Sequence replacements in a minibinder against a cytidyltransferase-like domain-containing protein

The target is a cytidyltransferase-like domain-containing protein.

Target sequence: MKVMAFGTFDLFHKGHEYYLTEAKKLGDELVVVVAKDKTVRELKGFFPSEDQRKRKANIEKLKFADKVVLGDDKNNWYKVIQDNSPDIIALGYDQSFFIESLKEKLDEFGLKTEVVRIRSFYPEKYKSSLFRKS

Starting binder sequence: SLAEEREEFFKELYPFMEEFLERLEEEGNEEGIEEFYEMLEYADTQFALVMFFYELFEEYYGGSEEFEEFEAFLKEYSDFVIMLMLF

Predicted complex (target, then binder):
């Protein structure tokens, strides 16, 4: 079972490590995709604090990440998925509308990849006010 | 470009949020208004904002024409939204 996980992973911390550790447990091989500096700037409106080489290297130090690669741009965001043919994509989000949007694109590209939720830092929206005090 | 798409996306998103809040105000829905401002305070990423707003909009106005327009808007920007979710 090949698992793919995605992120910017800027200023690597325990939350990132938790996500990747749980993603690894879903399979035998973990491929981690790190957003390029330009992609982060264009997508989020700012450059990451650490450049893509440093962000990639921080993940490689974990040793349980079997492969760490840089992602592609908007027009080819799915290419890294096609190239690696994962069985599972691990996400930190669990909202059906957005997950189904991803699944529709994967189906369009002939990919049979499952999407699996890793416990996120965000509770379900209806529970967010209940967790404000934490 | 991705940067231009980002700018266009948020420029169109904010009117949806303004109309949502305005409708709650017209209806006197104080609980919904409080949840809207809690959403703004709690969302610490751009995707979290989009996701939380989707959930809130669906909660109060799911099935409405305005909500269907919002879903169509999100689908129009599906590549951008997927990338924002992934990264």
């Amino acid at each position: 079972m090949k698992v793919m996980a995605f992120g910017t992973f800027d200023l690597f911390h325990k939350g990132h490590e938790y996500y990747l550790t749980e993603a690894k447990k879903l399979g035998d091989e973990l491929v981690v995709v790190v957003a390029k500096d330009k992609t982060v700037r264009e997508l989020k409106g700012f450059f990451p604090s650490e450049d893509q080489r440093k962000r990639k290297a921080n993940i490689e130090k974990l040793k349980f990440a079997d492969k760490v690669v840089l992602g592609d741009d908007k027009n080819n965001w799915y290419k890294v998925i096609q190239d690696n043919s994962p069985d599972i994509i691990a996400l930190g989000y669990d909202q059906s509308f957005f997950i189904e949007s991803l699944k529709e694109k994967l189906d369009e590209f002939g990919l049979k990849t499952e999407v699996v939720r890793i416990r996120s830092f965000y509770p379900e929206k209806y529970k967010s006010s209940l967790f404000r005090k934490s | 470009s991705l940067a231009e798409e980002r700018e266009e996306f948020f420029k169109e998103l904010y009117p949806f949020m303004e109309e949502f809040l305005e409708r709650l105000e017209e209806e006197g829905n104080e609980e919904g208004i409080e949840e809207f401002y809690e959403m703004l305070e709690y969302a610490d990423t751009q995707f979290a904002l989009v996701m939380f707003f989707y959930e809130l909009f669906e909660e109060y106005y799911g099935g409405s024409e305005e909500f269907e327009e919002f879903e169509a808007f999100l689908k129009e920007y599906s590549d951008f939204v997927i990338m924002l979710m992934l990264f």

All structures and effects on binding are inferred from computational predictions, not measured.

The first mutant carries the binder replacements Glu55→Met/Leu84→Ile. Glu55, in helix 3, lies against target Gln95, and Leu84, in helix 4, against target Leu43. The predicted effect on binding is favorable. Met55 keeps Gln95 and reaches target Leu130 and Ser134, while Ile84 only grazes Leu43. Methionine's flexible nonpolar chain may suit the Leu130 surface, although either replacement could be responsible. This mutant becomes the template, the best design so far, on which further replacements are made.

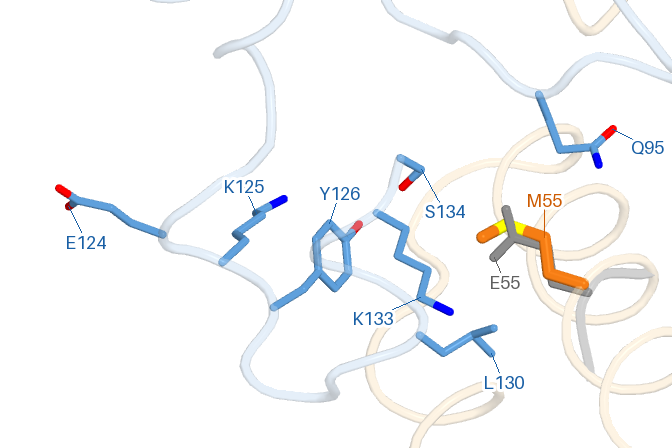
Glu55→Met near target Gln95, Leu130 and Ser134, with the old side chain gray, the new one orange and target residues blue. Throughout, dashed lines are the polar contacts of just the one model drawn; only those that persist from model to model count as bonds in the text.

Gln46→Thr/Met51→Gln alters a loop glutamine that hydrogen-bonds to the target's Leu43 backbone and a methionine touching target Tyr93, Gln95, Phe98 and Ser134. The result is a worse predicted binder. Thr46 loses the bond, and Gln51 retains only Gln95 and Phe98. Threonine may be too short, and glutamine too polar for this aromatic patch.

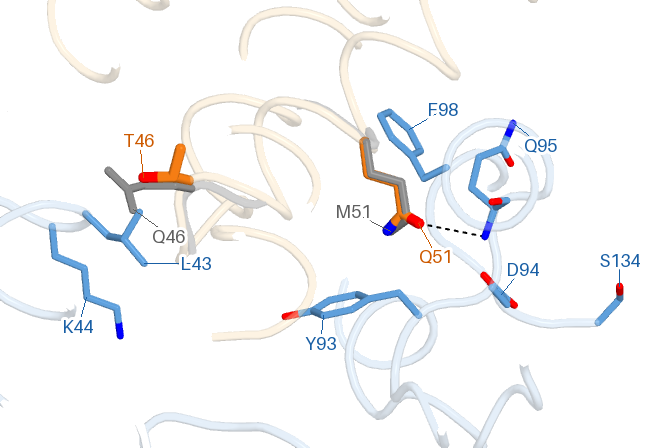
Gln46→Thr/Met51→Gln with target Leu43, Tyr93, Gln95 and Phe98.

In Ala48→Glu/Ile82→Leu, the alanine has no stable target contact, whereas the isoleucine meets target Trp77, Leu102 and Lys105. Introduced into the template, the pair produces a computed gain in binding and is carried forward. Glu48 brushes target Tyr93, and Leu82 exchanges Lys105 for Ser101. Binder Met85 shifts from target Phe98 to Tyr93 and binder Leu86 gains Trp77, suggesting that leucine seats helix 4 better.

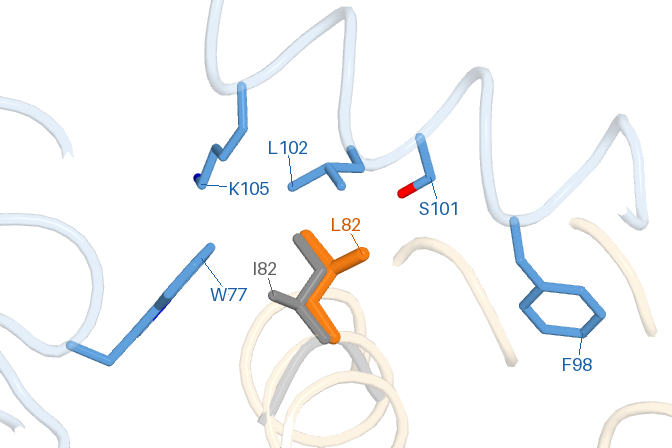
Ile82→Leu with target Trp77, Ser101, Leu102 and Lys105.

Glu35→Asp/Asp44→Ser changes a helix 2 residue that skims target Leu130 and Lys133 and a loop residue without a steady partner. Against the template, the mutant ranks about equally for predicted binding and is not retained. Asp35 hydrogen-bonds to target Ser128 and touches Phe131, but these apparently peripheral contacts bring no net benefit.

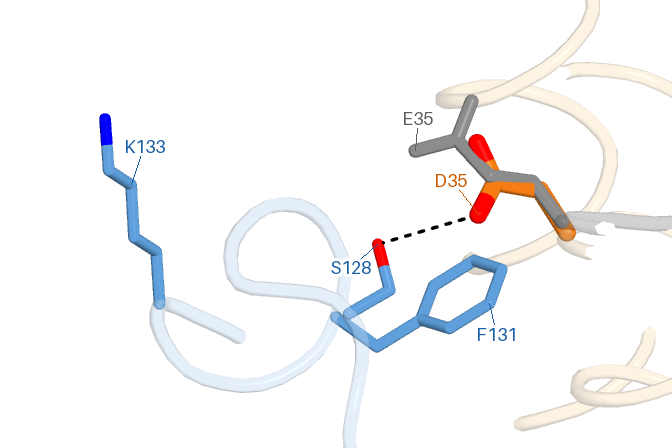
Glu35→Asp with target Ser128, Phe131 and Lys133.

Asp79→Ser/Leu86→Arg affects helix 4, where Asp79 hydrogen-bonds to target Trp77 and forms a salt bridge with Lys105, and Leu86 rests on target Phe6 and Trp77. The predicted effect is strongly unfavorable, and the binder cannot be placed reliably. Serine forfeits the charge pairing, and arginine probably forces a charge into a hydrophobic site.

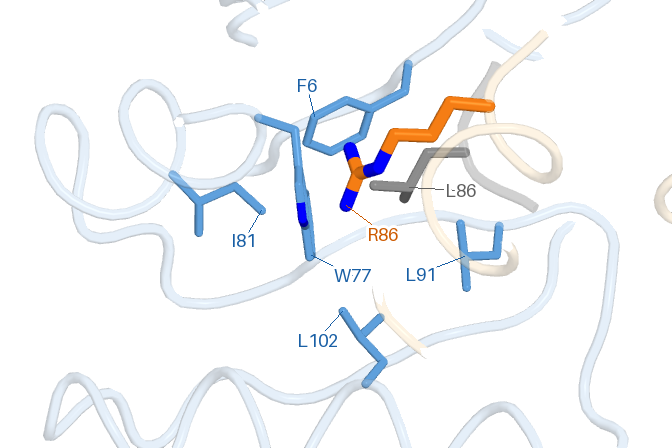
Leu86→Arg, overlaid on the template pose, with target Phe6, Trp77 and Leu91.

In Val50→Ala/Ile84→Lys, the valine contacts target Phe98 and the isoleucine grazes target Leu43. This is a far worse predicted binder. Ala50 loses its contact, Lys84 leans on Leu43, and binder Arg6 and Gln46 each lose a hydrogen bond to the target backbone. Reduced nonpolar cover over Phe98 may contribute.

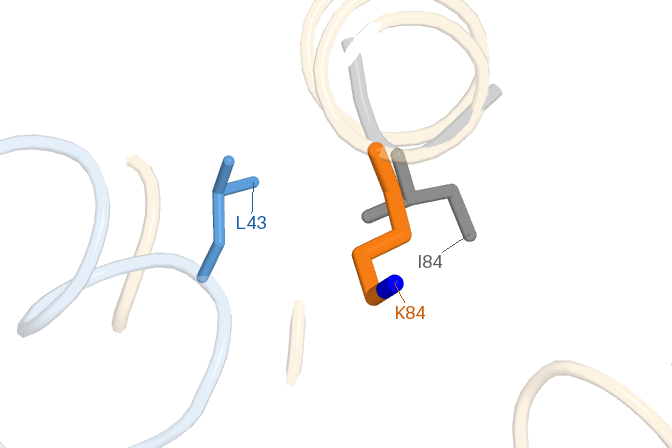
Ile84→Lys with target Leu43.

Glu35→Asp/Glu38→Asp shortens two helix 2 side chains, the first skimming target Leu130 and Lys133, the second touching Ser128. The pair produces essentially no change in modelled binding, and the template stands. Asp35 again bonds to Ser128, while Asp38 meets target Tyr126 and bonds to the Lys127 backbone. This region seems to accept either acidic side chain.

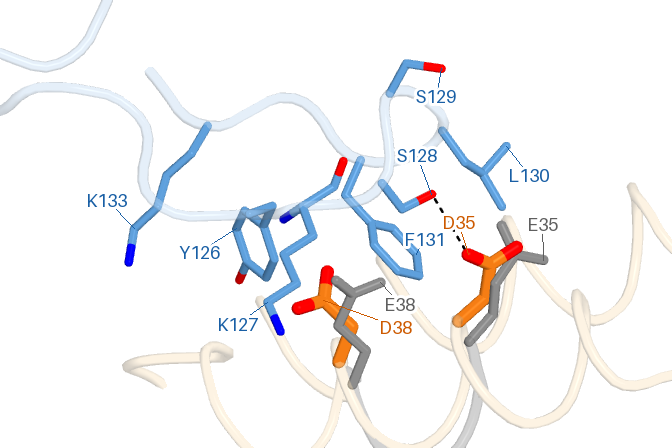
Glu35→Asp/Glu38→Asp with target Tyr126, Lys127 and Ser128.

Leu74→Phe/Ile84→Phe enlarges a leucine lying on target Phe97 and Phe98 and the isoleucine beside target Leu43. The mutant ranks far below the template for predicted binding. Phe74 keeps only Phe98, Phe84 presses on Leu43, and binder Arg6 and Gln46 lose their existing bonds to the target backbone, though Arg6 finds another. The bulkier rings may displace the binder.

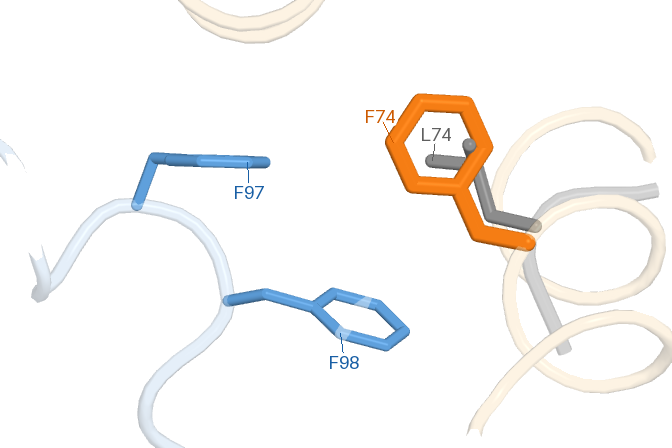
Leu74→Phe with target Phe97 and Phe98.

Glu35→Ala/Ile84→Glu replaces two residues in marginal contact, one with target Leu130 and Lys133, the other with Leu43. The computed effect is strongly unfavorable. Ala35 stays marginal, while Glu84 engages Leu43 and forms a salt bridge with target Lys44. The Lys84, Phe84 and Glu84 mutants all tighten the Leu43 contact and lose the bond from binder Arg6 to target Arg41, hinting that position 84 influences how helix 1 sits, though none isolates it.

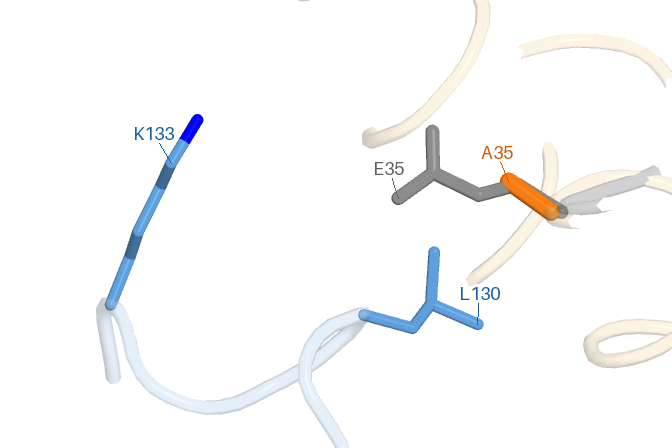
Glu35→Ala with target Leu130 and Lys133.

In Leu2→Lys/Tyr42→Ser, the helix 1 leucine contacts target Glu42, Leu43 and Lys74, and the tyrosine brushes target Tyr126. The result is a far worse predicted binder with no dependable placement. Lysine might be repelled by Lys74, or losing the tyrosine might loosen the binder's own fold.

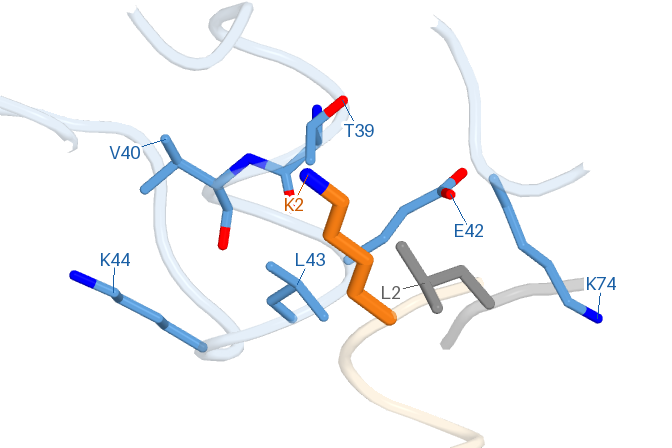
Leu2→Lys, overlaid on the template pose, with target Glu42, Leu43 and Lys74.

Phe52→Trp/Leu82→Ile enlarges a ring touching target Leu130, Phe131 and Ser134 and reverts the leucine on target Trp77, Ser101 and Leu102. Introduced into the template, it produces a predicted loss in binding. Trp52 keeps only Phe131, and Ile82 resumes its earlier contacts. Tryptophan may fit poorly, and the result is also consistent with a preference for Leu82.

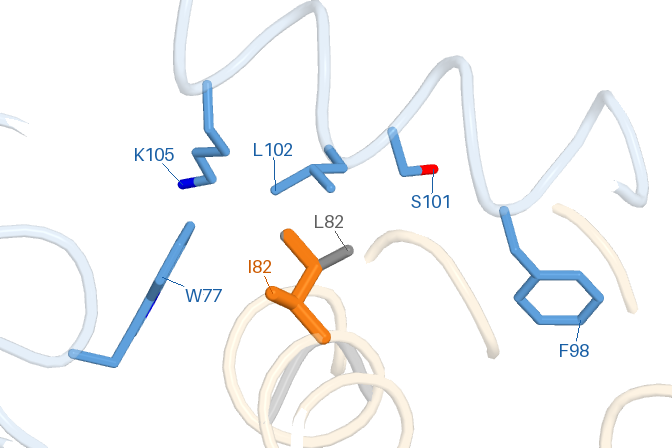
Leu82→Ile with target Trp77, Ser101, Leu102 and Lys105.

Leu74→Val/Met85→Val shortens the leucine on target Phe97 and Phe98 and a methionine reaching target Leu91, Tyr93 and Leu102. The mutant ranks far below the template for computed binding. Val74 has no stable contact, and Val85 meets only Leu91 and Phe98. Valine probably lacks the reach, and its β-branching suits helices poorly.

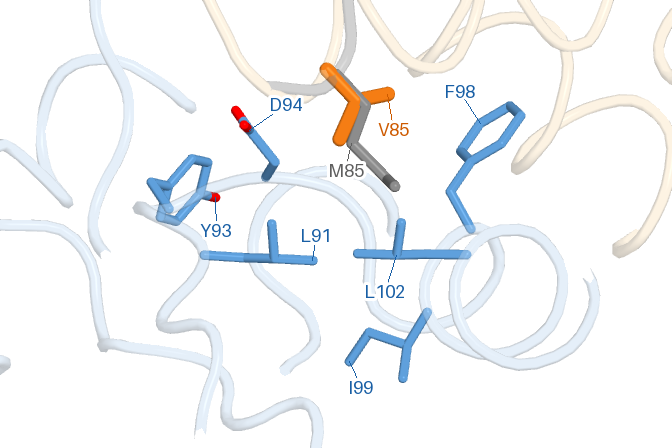
Met85→Val with target Leu91, Tyr93, Phe98 and Leu102.

In Phe52→Lys/Leu56→Ala, both original residues cover target Leu130, with the phenylalanine also on Phe131 and Ser134. The predicted effect is strongly unfavorable. Neither new residue holds a target contact, suggesting that this patch near the target's C terminus needs sizeable hydrophobic partners.

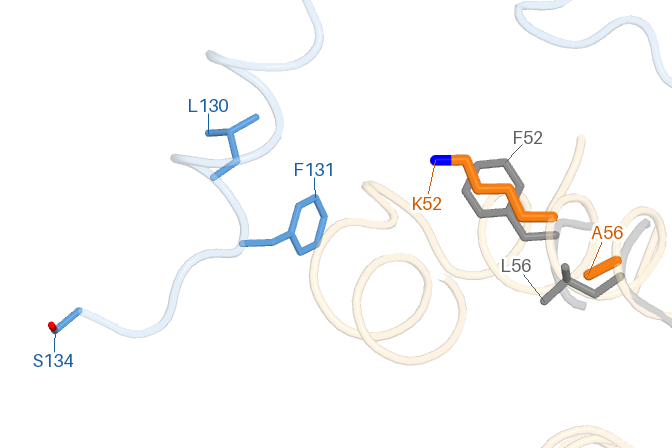
Phe52→Lys/Leu56→Ala with target Leu130, Phe131 and Ser134.

Ala43→Leu/Asp79→Leu changes a loop alanine with no steady target contact and the aspartate paired with target Trp77 and Lys105. This is a far worse predicted binder whose position is uncertain. Leucine can supply neither the hydrogen bond nor the salt bridge, and added bulk may also distort the loop.

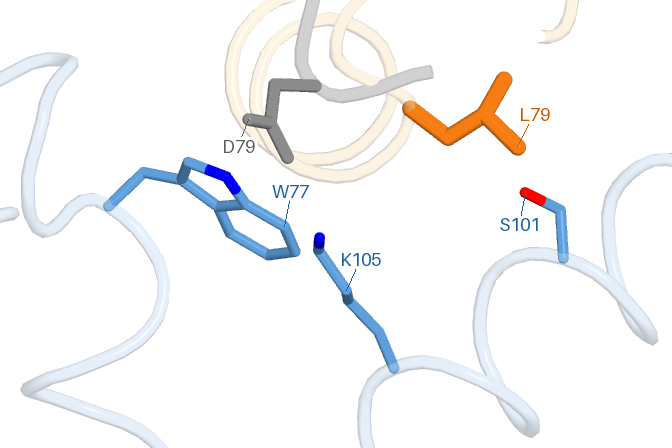
Asp79→Leu, overlaid on the template pose, with target Trp77 and Lys105.

In Arg6→Phe/Phe87→Met, the arginine bonds to the backbone of target Arg41 and Glu42, and the terminal phenylalanine sits among target Phe6, Gly7, Val33, Ala35 and Leu43. The pair produces a modelled loss in binding. The new ring at binder position 6 keeps only a Leu43 contact. Met87 still bonds to target Thr8 through its backbone but moves toward Thr39 and Val40. Both the lost arginine bonds and the vacated pocket plausibly matter.

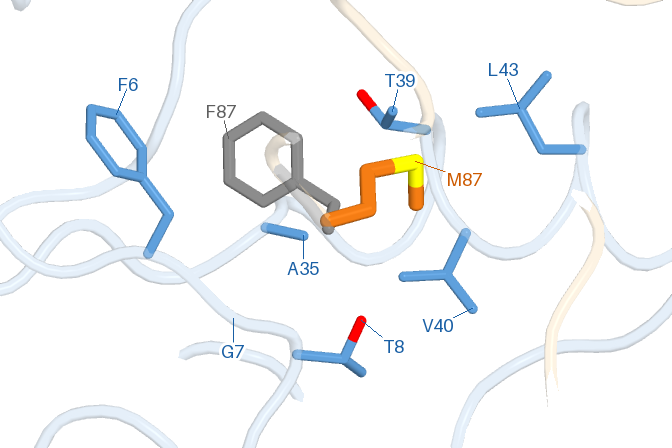
Phe87→Met with target Phe6, Thr8, Thr39 and Leu43.

Ala43→Ile/Met83→Asp alters the same loop alanine and a methionine spanning target Leu43, Lys74 and Trp77. The mutant ranks far below the template for predicted binding, and no reliable complex emerges. Burying a carboxylate between Leu43 and Trp77 is probably costly, although bulk in the loop may again contribute.

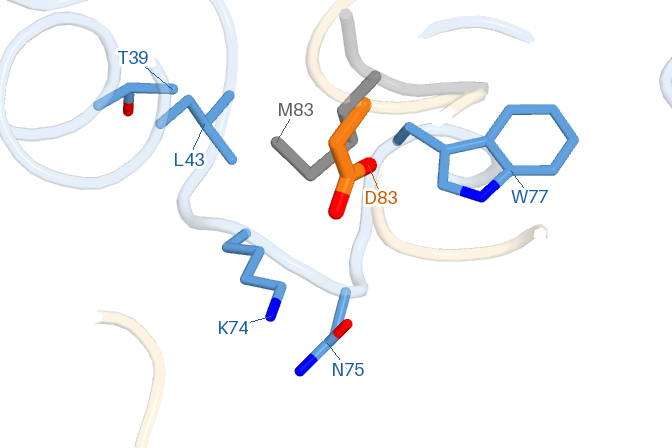
Met83→Asp with target Leu43, Lys74 and Trp77.

Tyr54→Asp/Leu86→Gln replaces a tyrosine on target Gln95, Phe97 and Phe98 and the leucine on target Phe6 and Trp77. The computed effect is strongly unfavorable, leaving the binding arrangement unresolved. Both polar replacements presumably make poor partners for these aromatic surfaces.

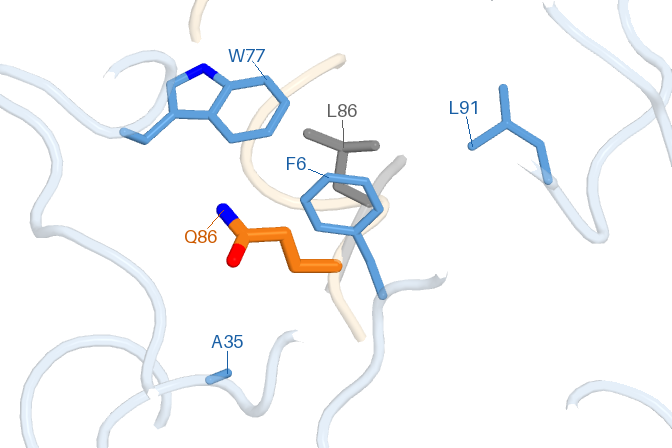
Leu86→Gln with target Phe6, Trp77 and Leu91.

In Glu19→Asn/Met51→Lys, the glutamate has no stable target contact, and the methionine lies on target Tyr93, Gln95 and Phe98. The result is a worse predicted binder. Asn19 remains unengaged, and Lys51 keeps all three partners and adds target Ser134, so the contacts do not explain the loss. As with glutamine here, polarity beside the rings may be penalized.

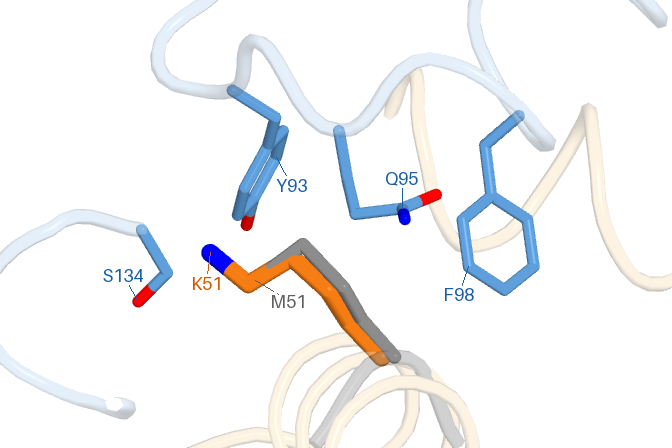
Met51→Lys with target Tyr93, Gln95, Phe98 and Ser134.

Glu58→Arg/Leu86→Ile changes a glutamate grazing target Gln95 and the leucine on target Phe6 and Trp77. Introduced into the template, it produces a large predicted loss in binding. Arg58 remains marginal and Ile86 keeps both partners, but binder Asp79 loses its hold on Trp77. The β-branched isoleucine may disturb helix 4, though an effect of the charge reversal cannot be excluded.

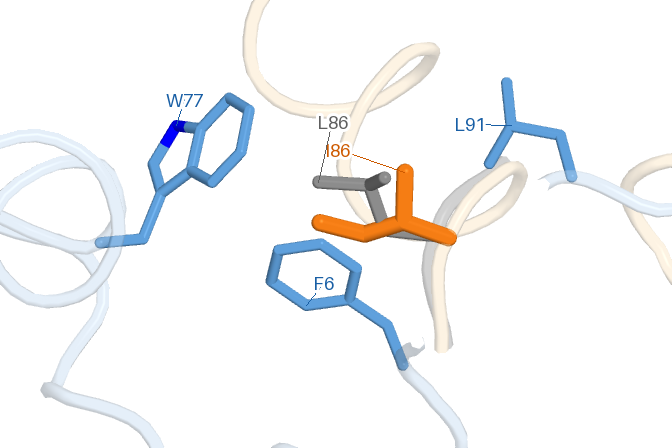
Leu86→Ile with target Phe6, Trp77 and Leu91.

The best design overall carries Ala48→Glu/Glu55→Met/Ile82→Leu/Leu84→Ile. It ranks far above the starting binder for predicted binding, and its interface is modelled with confidence.

Final binder sequence: SLAEEREEFFKELYPFMEEFLERLEEEGNEEGIEEFYEMLEYADTQFELVMFFYMLFEEYYGGSEEFEEFEAFLKEYSDFVLMIMLF

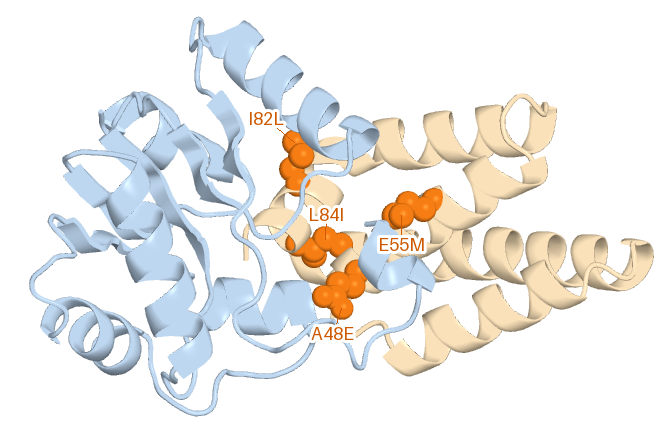
The final complex, with the target pale blue, the binder pale orange and side chains that differ from the start as orange spheres.

The predictions favor a largely hydrophobic interface on binder helices 3 and 4, although paired replacements leave individual preferences tentative. Binder Val50, Met51, Tyr54, Leu74 and Met85 supply nonpolar or aromatic cover for the patch formed by target Tyr93, Phe97 and Phe98. Binder Leu82, Met83 and Leu86 surround target Trp77, with leucine apparently preferred to isoleucine, and the ring of binder Phe87 fills the pocket at target Phe6. Binder Phe52, Met55 and Leu56 provide hydrophobic partners for the target's Leu130–Ser134 stretch, while binder Leu2 and Ile84 flank target Leu43.

The favored polar anchors are binder Asp79, facing target Trp77 and Lys105, and binder Arg6 and Gln46, donating hydrogen bonds to the target backbone. The predictions disfavor charged, polar or shortened side chains at the hydrophobic positions, larger rings at binder positions 52, 74 and 84, and removal of those anchors. Extra hydrogen bonds from helix 2 bring no computed advantage.